# Editing a minibinder against an FlgO domain-containing protein

The target is an FlgO domain-containing protein.

Target sequence: MGRHLQLAKLTFLAAAAMSALVGCQAKLTQPTVLKAPYLTERVWAVVPFANESGVSGVDGSMVADRFISEIEQVDGLRCLPLNRTLAAMKSLGMTGIRDLQQTSTLMRTLQVDGLVLGTVTDWDPYKPLRFGAAIEVISAAEGADRKPIDLKELTMPTADGTTAGSAKLKAEVSQGSRLFDARNHETLDELDRYARGRFDPNSALGAQAYETRIDLFIRFGAYVLTRDLLEQEAARLGVALEGGKAVRPPQ

Starting binder: MNADDVKRMVQLRLWFLPYKLRQRQRAKLNAVVDEFADADDTPENDRRMRDKLLKVYKEVMYLLSQ

A model of the two together, with the target as the first chain:
């Protein structure tokens, strides 16, 4: 009896020590996988980004596509390919999303749980790179369970019609805004951590490709901003995310 | 309609402002939220917060009408 209990304790302690070593090694050699705080897998879509950078020639669809690629890698999320969102917008006569009615219509047409809207706020595709963006996701207001969203009730006036429209709102918003500047030491340190395990270590550029190609720099920015959204979603839902804490977004 | 409802009404409409105006109005929204972060959950505090958020909402709606 006592020998079995002491053996079990030693086995547990050894397993705990091995788990700690594996966790530390995985943190150093594997790319971090973001996790969504939802009980069931959710489907998002990304609208082509608007351009508010003051620089002409920003390709909002290319930016959106990089965000789609990063969101699709999140454990607990899927993201529609951009061509499905573009096709739906074209069939609806939408060149952009200008109000909550268009938001609701597009989300219902795509049958998604969340719609990501974005704008580019700073843009320099020449080294040292600059990429500034603001994003938000509009999704269902309930807990981590998946539910269809109906935004029509949220677009009703608050004045004399508010009694019918003053019931519990059925949608939530999470948002993030960042400036990524390749002159900034903190940005480069974060980019280096992101790039680990995301390149061939024998390639000529390796991780340096992320500092020289705007499309890869945007992938890094998309990862960070997606993490910011998921941390805000976790805080809203009262759920702790593995490897990160819920953090109030900067304003 | 309670303070949380008004907060969501503001948040849902903020996106449709141009980015610089959006950031200004979001800062106003966050200032109200921060003012009441440690407040007791009472009907009076809910009403006070709601009324301040309604001022933000009306300003956002005015700006959106421009």
């Amino acid at each position: 009896m006592g020998r079995h209990l002491q053996l079990a304790k030693l086995t547990f302690l050894a397993a705990a020590a091995m788990s700690a070593l594996v966790g530390c090694q995985a943190k150093l050699t594997q790319p971090t996988v973001l996790k969504a705080p939802y009980l069931t897998e959710r489907v998002w879509a990304v609208v082509p980004f608007a351009n508010e950078s003051g620089v002409s020639g920003v390709d909002g669809s290319m930016v959106a596509d990089r965000f789609i690629s990063e969101i699709e890698q999140v454990d607990g999320l899927r993201c529609l390919p951009l061509n499905r969102t573009l096709a739906a917008m074209k069939s609806l006569g939408m060149t952009g999303i200008r109000d909550l009615q268009q938001t609701s219509t597009l989300m219902r047409t795509l049958q998604v749980d969340g719609l990501v809207l974005g704008t580019v706020t700073d843009w320099d595709p020449y080294k040292p790179l600059r990429f500034g963006a603001a994003i938000e996701v509009i999704s269902a207001a309930e807990g981590a369970d998946r539910k269809p969203i109906d935004l029509k009730e949220l677009t009703m006036p608050t004045a004399d019609g508010t009694t019918a429209g003053s019931a519990k709102l059925k949608a939530e918003v999470s948002q993030g805004s960042r400036l990524f500047d390749a002159r900034n030491h903190e940005t480069l340190d974060e980019l280096d951590r992101y790039a680990r395990g995301r390149f061939d270590p024998n390639s000529a550029l390796g991780a340096q490709a992320y500092e020289t190609r705007i499309d890869l720099f945007i992938r890094f920015g998309a990862y960070v901003l997606t993490r910011d959204l998921l941390e805000q979603e976790a805080a809203r839902l009262g759920v702790a995310l593995e490897g990160g804490k819920a953090v109030r977004p900067p304003q | 309609m309670n303070a949380d409802d008004v907060k969501r009404m503001v948040q849902l409409r903020l996106w449709f402002l141009p980015y610089k105006l959006r950031q200004r109005q979001r800062a106003k929204l966050n200032a109200v939220v921060d003012e009441f972060a440690d407040a007791d959950d009472t009907p009076e505090n809910d009403r006070r917060m709601r009324d301040k958020l309604l001022k933000v909402y009306k300003e956002v709606m005015y700006l959106l009408s421009q």

All structures and binding effects here are computed estimates that experiments would have to confirm.

1. How does the binder edit Arg26→Tyr change binding relative to the starting design, the first incumbent? It sharply erodes predicted binding. Arg26, on helix 2, forms a salt bridge with target Glu136 and rests against target Gln175. Tyrosine has no positive charge to offer the glutamate, which may be why the variant cannot be placed reliably on the target. The incumbent stays.

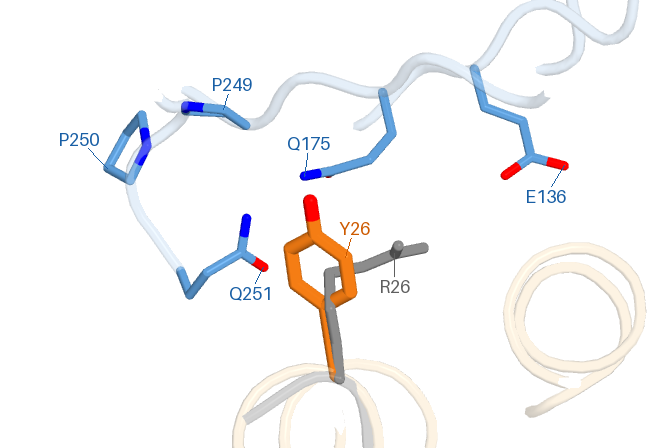
Arg26→Tyr is overlaid on the incumbent's pose, with the old side chain gray, the new one orange, and target residues including Glu136 and Gln175 blue. Each close-up shows one of several predicted models, with close polar atoms joined by dashes; only those that persist from model to model count as bonds in the text.

2. Is Tyr19→Asn enhancing, neutral or detrimental for affinity? Detrimental, by prediction, and it is dropped. Tyr19, on helix 2, lies against target Thr121 and Ala134, hydrogen-bonds to target Ser177 and uses its backbone to bond with target Glu52. Asparagine is polar but probably too short to cover the same surface, and its own contacts are uncertain.

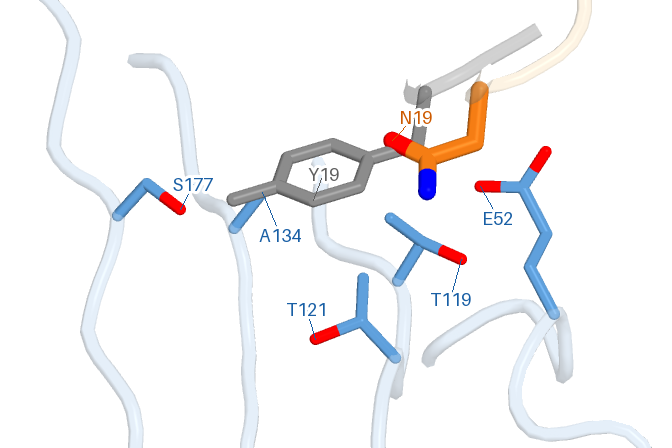
Tyr19→Asn is shown with target Glu52, Thr121, Ala134 and Ser177.

3. What happens when the binder carries Arg13→Phe? Predicted binding deteriorates badly, so the incumbent stands. Arg13, on helix 1, touches target Leu100 and hydrogen-bonds to the backbone of target Leu154. The variant has no dependable bound arrangement. Although a neighboring leucine might seem to welcome phenylalanine, a rigid, bulky ring may be hard to accommodate here.

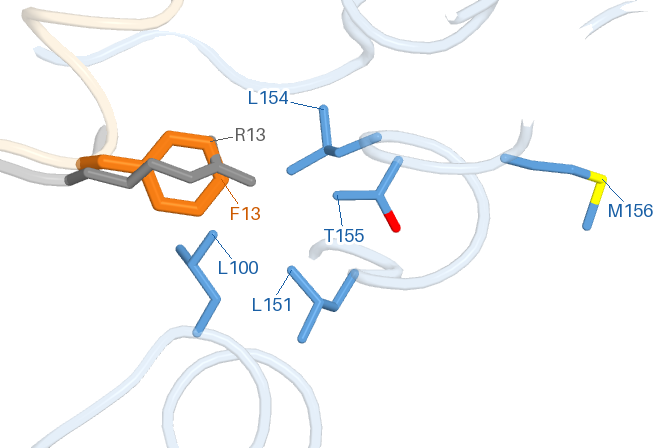
Arg13→Phe is shown with target Leu100, Leu154 and Met156.

4. Does Arg8→His weaken binding? Yes, predicted binding falls steeply, and arginine stays. Arg8, on helix 1, lies along target Leu169 and Glu172 and forms a salt bridge with the latter. Histidine is shorter and mostly uncharged at neutral pH, so it likely cannot maintain that pairing. No convincing complex emerges with it.

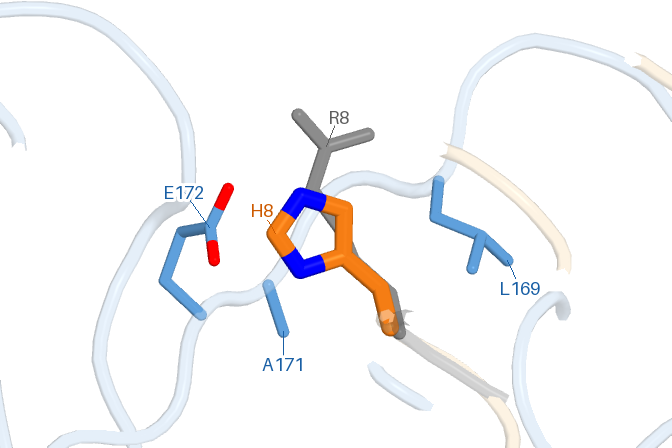
Arg8→His is overlaid on the incumbent's pose beside target Leu169, Ala171 and Glu172.

5. True or false: would Asn30→Leu outperform the incumbent? False, it is expected to bind far less well and is set aside. Asn30, on helix 2, has no consistent contact with the target, and the leucine variant's placement is unresolved. The contacts do not explain this loss.

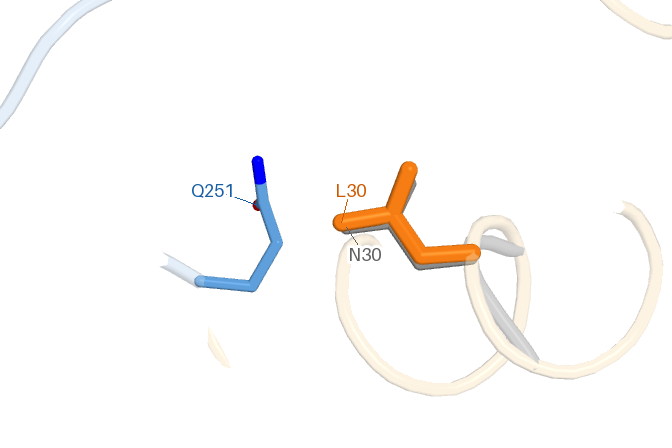
Asn30→Leu is overlaid on the incumbent's pose with target Gln251.

6. How does Arg22→Pro change binding? It severely erodes modelled binding and is discarded. Arg22 forms a salt bridge with target Glu52, whereas the variant finds no clear fit. Proline removes the charge and may also distort helix 2, since it cannot donate a backbone hydrogen bond. This step cannot separate the two effects.

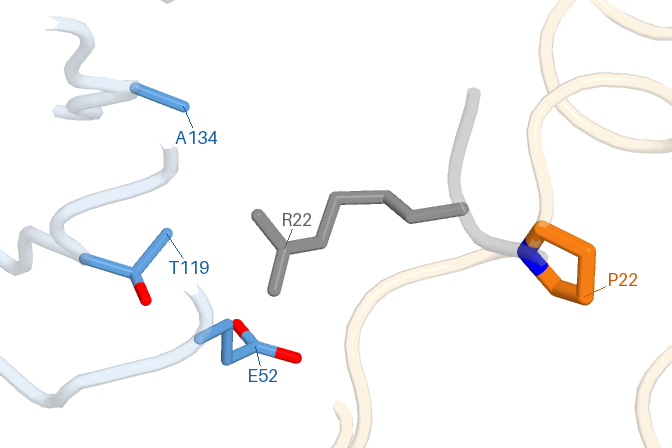
Arg22→Pro is overlaid on the incumbent's pose near target Glu52, Thr119 and Ala134.

7. Does Trp15→Tyr count as enhancing, neutral or detrimental? It is detrimental to computed affinity, leaving the incumbent in place. Trp15, on helix 1, spreads over target Leu117, Gly118, Ala134, Ile135 and Glu136. Tyrosine's differently shaped ring and its hydroxyl may suit this patch poorly, though without a trustworthy complex that remains a guess.

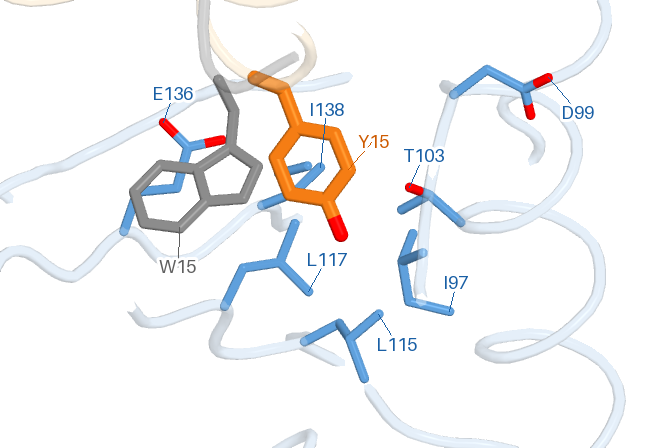
Trp15→Tyr is overlaid on the incumbent's pose near target Leu117, Glu136 and Ile138.

8. What becomes of binding with Arg8→Glu? It is predicted to deteriorate greatly, and the edit is dropped. The salt bridge to target Glu172 is no longer possible, and the variant has no well-defined position. Two neighboring carboxylates probably repel each other. Together with the histidine result, this suggests that binder position 8 needs a long, positive side chain.

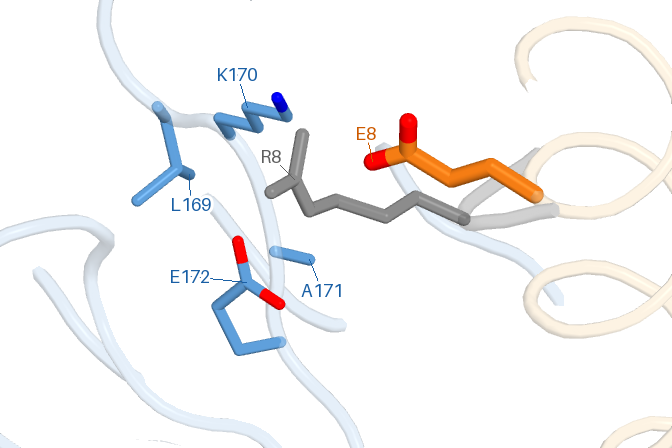
Arg8→Glu is shown with target Leu169, Lys170, Ala171 and Glu172.

9. Does Arg13→Thr weaken binding? No, it greatly strengthens predicted binding, and the variant becomes the incumbent. Threonine gives up the hydrogen bond to the backbone of target Leu154 and only grazes target Leu100. However, the binder shifts, bringing its Leu12 against target Ile138 and its Arg22 into a hydrogen bond with target Thr119. A small residue may allow a fit that both arginine and phenylalanine obstruct.

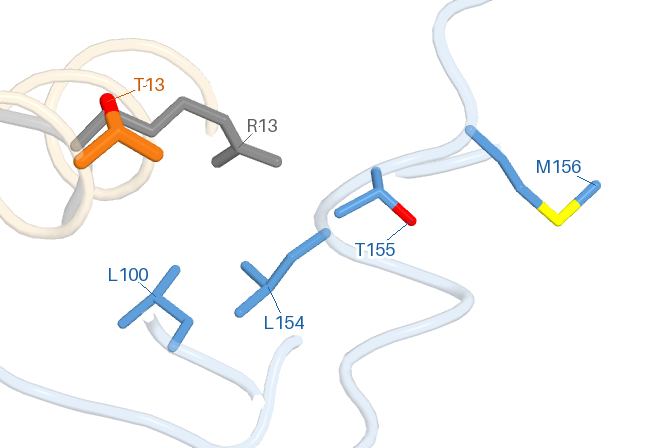
Arg13→Thr is shown with target Leu100, Leu154, Thr155 and Met156.

10. True or false: would adding Tyr19→Phe beat the Thr13 incumbent? False, it is predicted to underperform, so tyrosine stays. Phenylalanine keeps the backbone bond to target Glu52 and the packing against target Thr121 and Ala134, but loses the packing against Glu52 and the hydrogen bond to target Ser177. The binder moves and its Tyr57 meets target Leu154, apparently too little to offset the missing hydroxyl.

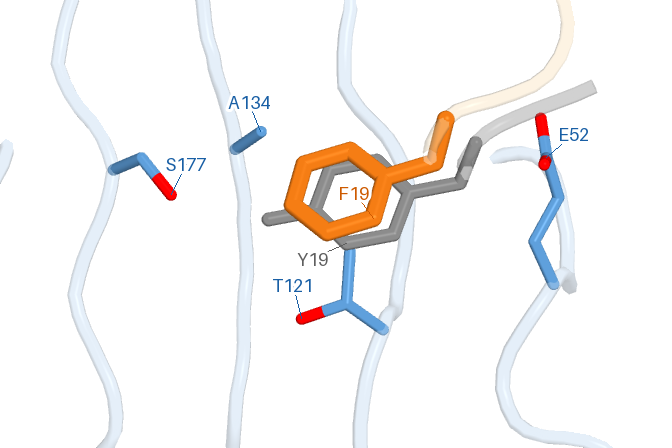
Tyr19→Phe is shown with target Glu52, Thr121, Ala134 and Ser177.

11. How does Tyr19→Asn change binding now that Thr13 is present? It heavily erodes predicted binding and is again rejected. Tyrosine engages target Glu52, Thr121, Ala134 and Ser177, while asparagine yields no credible complex. Neither a bare ring nor a short polar group matches tyrosine, suggesting that this site rewards packing and hydrogen bonding together.

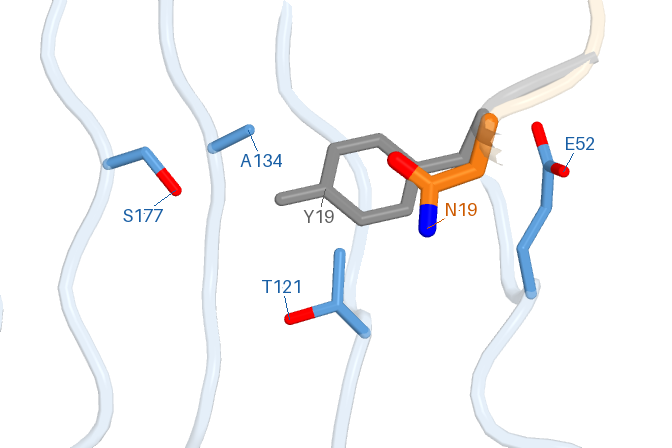
Tyr19→Asn is overlaid on the incumbent's pose among target Glu52, Thr121, Ala134 and Ser177.

12. Is the effect of Trp15→Pro enhancing, neutral or detrimental? Enhancing, as computed, and Pro15 joins Thr13 in the incumbent. Of tryptophan's broad patch, proline touches only target Glu136. The binder repositions, and its Arg22 and Arg26 both pick up salt bridges to that glutamate. In exchange, binder Gln11 leaves target Val173, binder Leu12 leaves target Ile138, and Arg22 releases target Glu52. Proline's compactness, or its effect on the backbone late in helix 1, may permit charge pairing that an aromatic ring hinders.

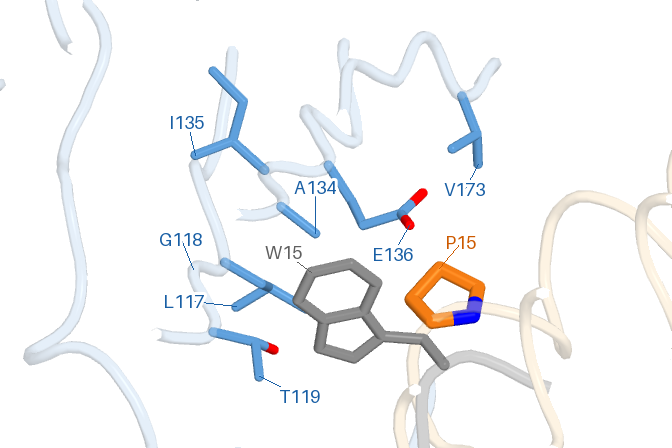
Trp15→Pro is shown with target Leu117, Ala134, Glu136 and Val173.

13. What happens to binding with Tyr57→Val? It deteriorates sharply in the prediction, and tyrosine is retained. In the incumbent, Tyr57 reaches from helix 3 to rest on target Leu154 and hydrogen-bond to its backbone. Valine has neither the reach nor the hydroxyl, a plausible reason why the variant's position on the target is uncertain.

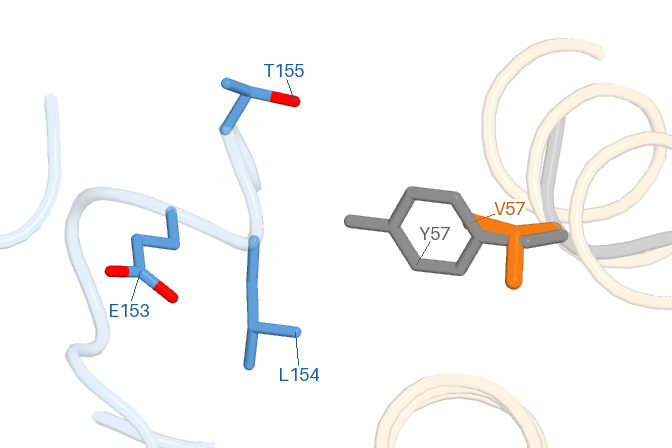
Tyr57→Val is overlaid on the incumbent's pose beside target Glu153, Leu154 and Thr155.

14. Does Leu64→Trp weaken binding? No, predicted binding looks about the same, and the edit is not carried forward. Leu64, on helix 3, makes no lasting target contact, while tryptophan hydrogen-bonds to the backbone of target Arg98. The new bond may merely repay the cost of displacing water and ordering a large side chain.

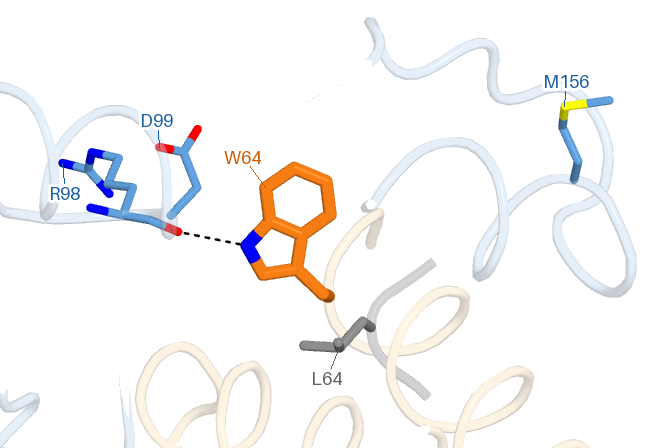
Leu64→Trp is shown with target Arg98, Asp99 and Met156.

15. True or false: would Phe16→Ile bind better than the incumbent? False, it is expected to fall far short and is discarded. Phe16, on helix 1, nestles among target Ile97, Arg98, Asp99, Leu100 and Leu117. Isoleucine is also hydrophobic but gives no reliable fit, probably because its shorter, branched shape cannot fill the space that the flat ring occupies.

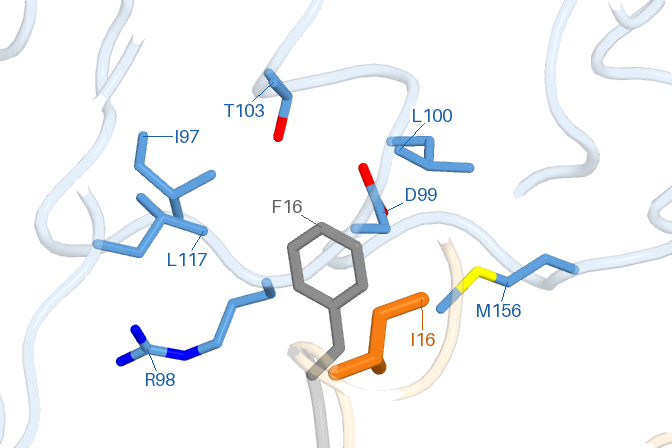
Phe16→Ile is overlaid on the incumbent's pose among target Ile97, Arg98, Asp99, Leu100 and Leu117.

16. How does Gln23→Thr change binding? It leaves predicted binding roughly as it is, so the incumbent remains. Gln23, on helix 2, only brushes target Ser177, and threonine makes no persistent contact. There seems to be little to lose at this position.

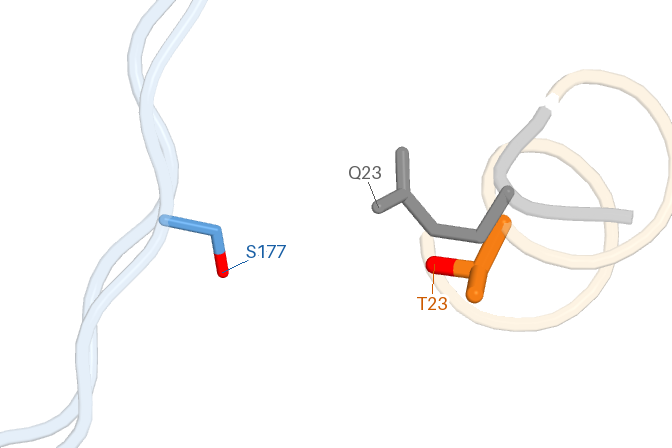
Gln23→Thr is shown with target Ser177.

The best design overall carries Arg13→Thr and Trp15→Pro. It has a confidently modelled interface and is predicted to bind far better than the starting design.

Final binder: MNADDVKRMVQLTLPFLPYKLRQRQRAKLNAVVDEFADADDTPENDRRMRDKLLKVYKEVMYLLSQ

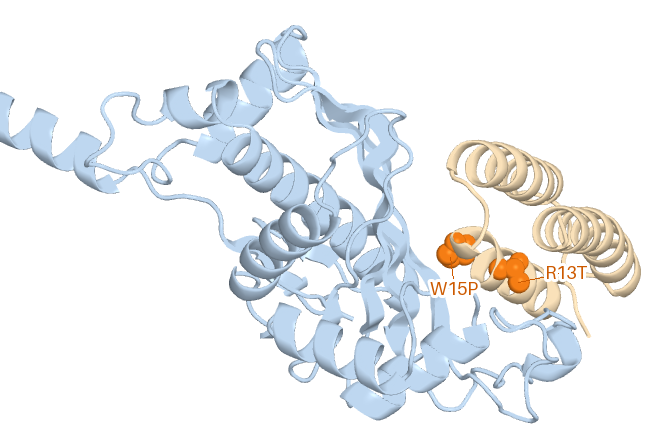
The final complex shows the target in pale blue and the binder in pale orange, with binder Thr13 and Pro15 as orange spheres.

What does this target want from a binder? The predictions favor three aromatic anchors: Phe16 against the patch around target Ile97, Leu100 and Leu117, Tyr19 over target Thr121 and Ala134 with a bond to Ser177, and Tyr57 on target Leu154. They also favor long, positive side chains, with binder Arg8 paired to target Glu172 and binder Arg22 and Arg26 to target Glu136. Binder Met9, Leu12 and Met61 add hydrophobic packing, though no step tests them.

At binder positions 13 and 15, the predictions prefer compact threonine and proline, which touch less themselves but appear to seat their neighbors better. They argue against removing the salt-bridging arginines, trimming the aromatic anchors, or placing phenylalanine at binder position 13, tyrosine at 15 or, for unclear reasons, leucine at 30.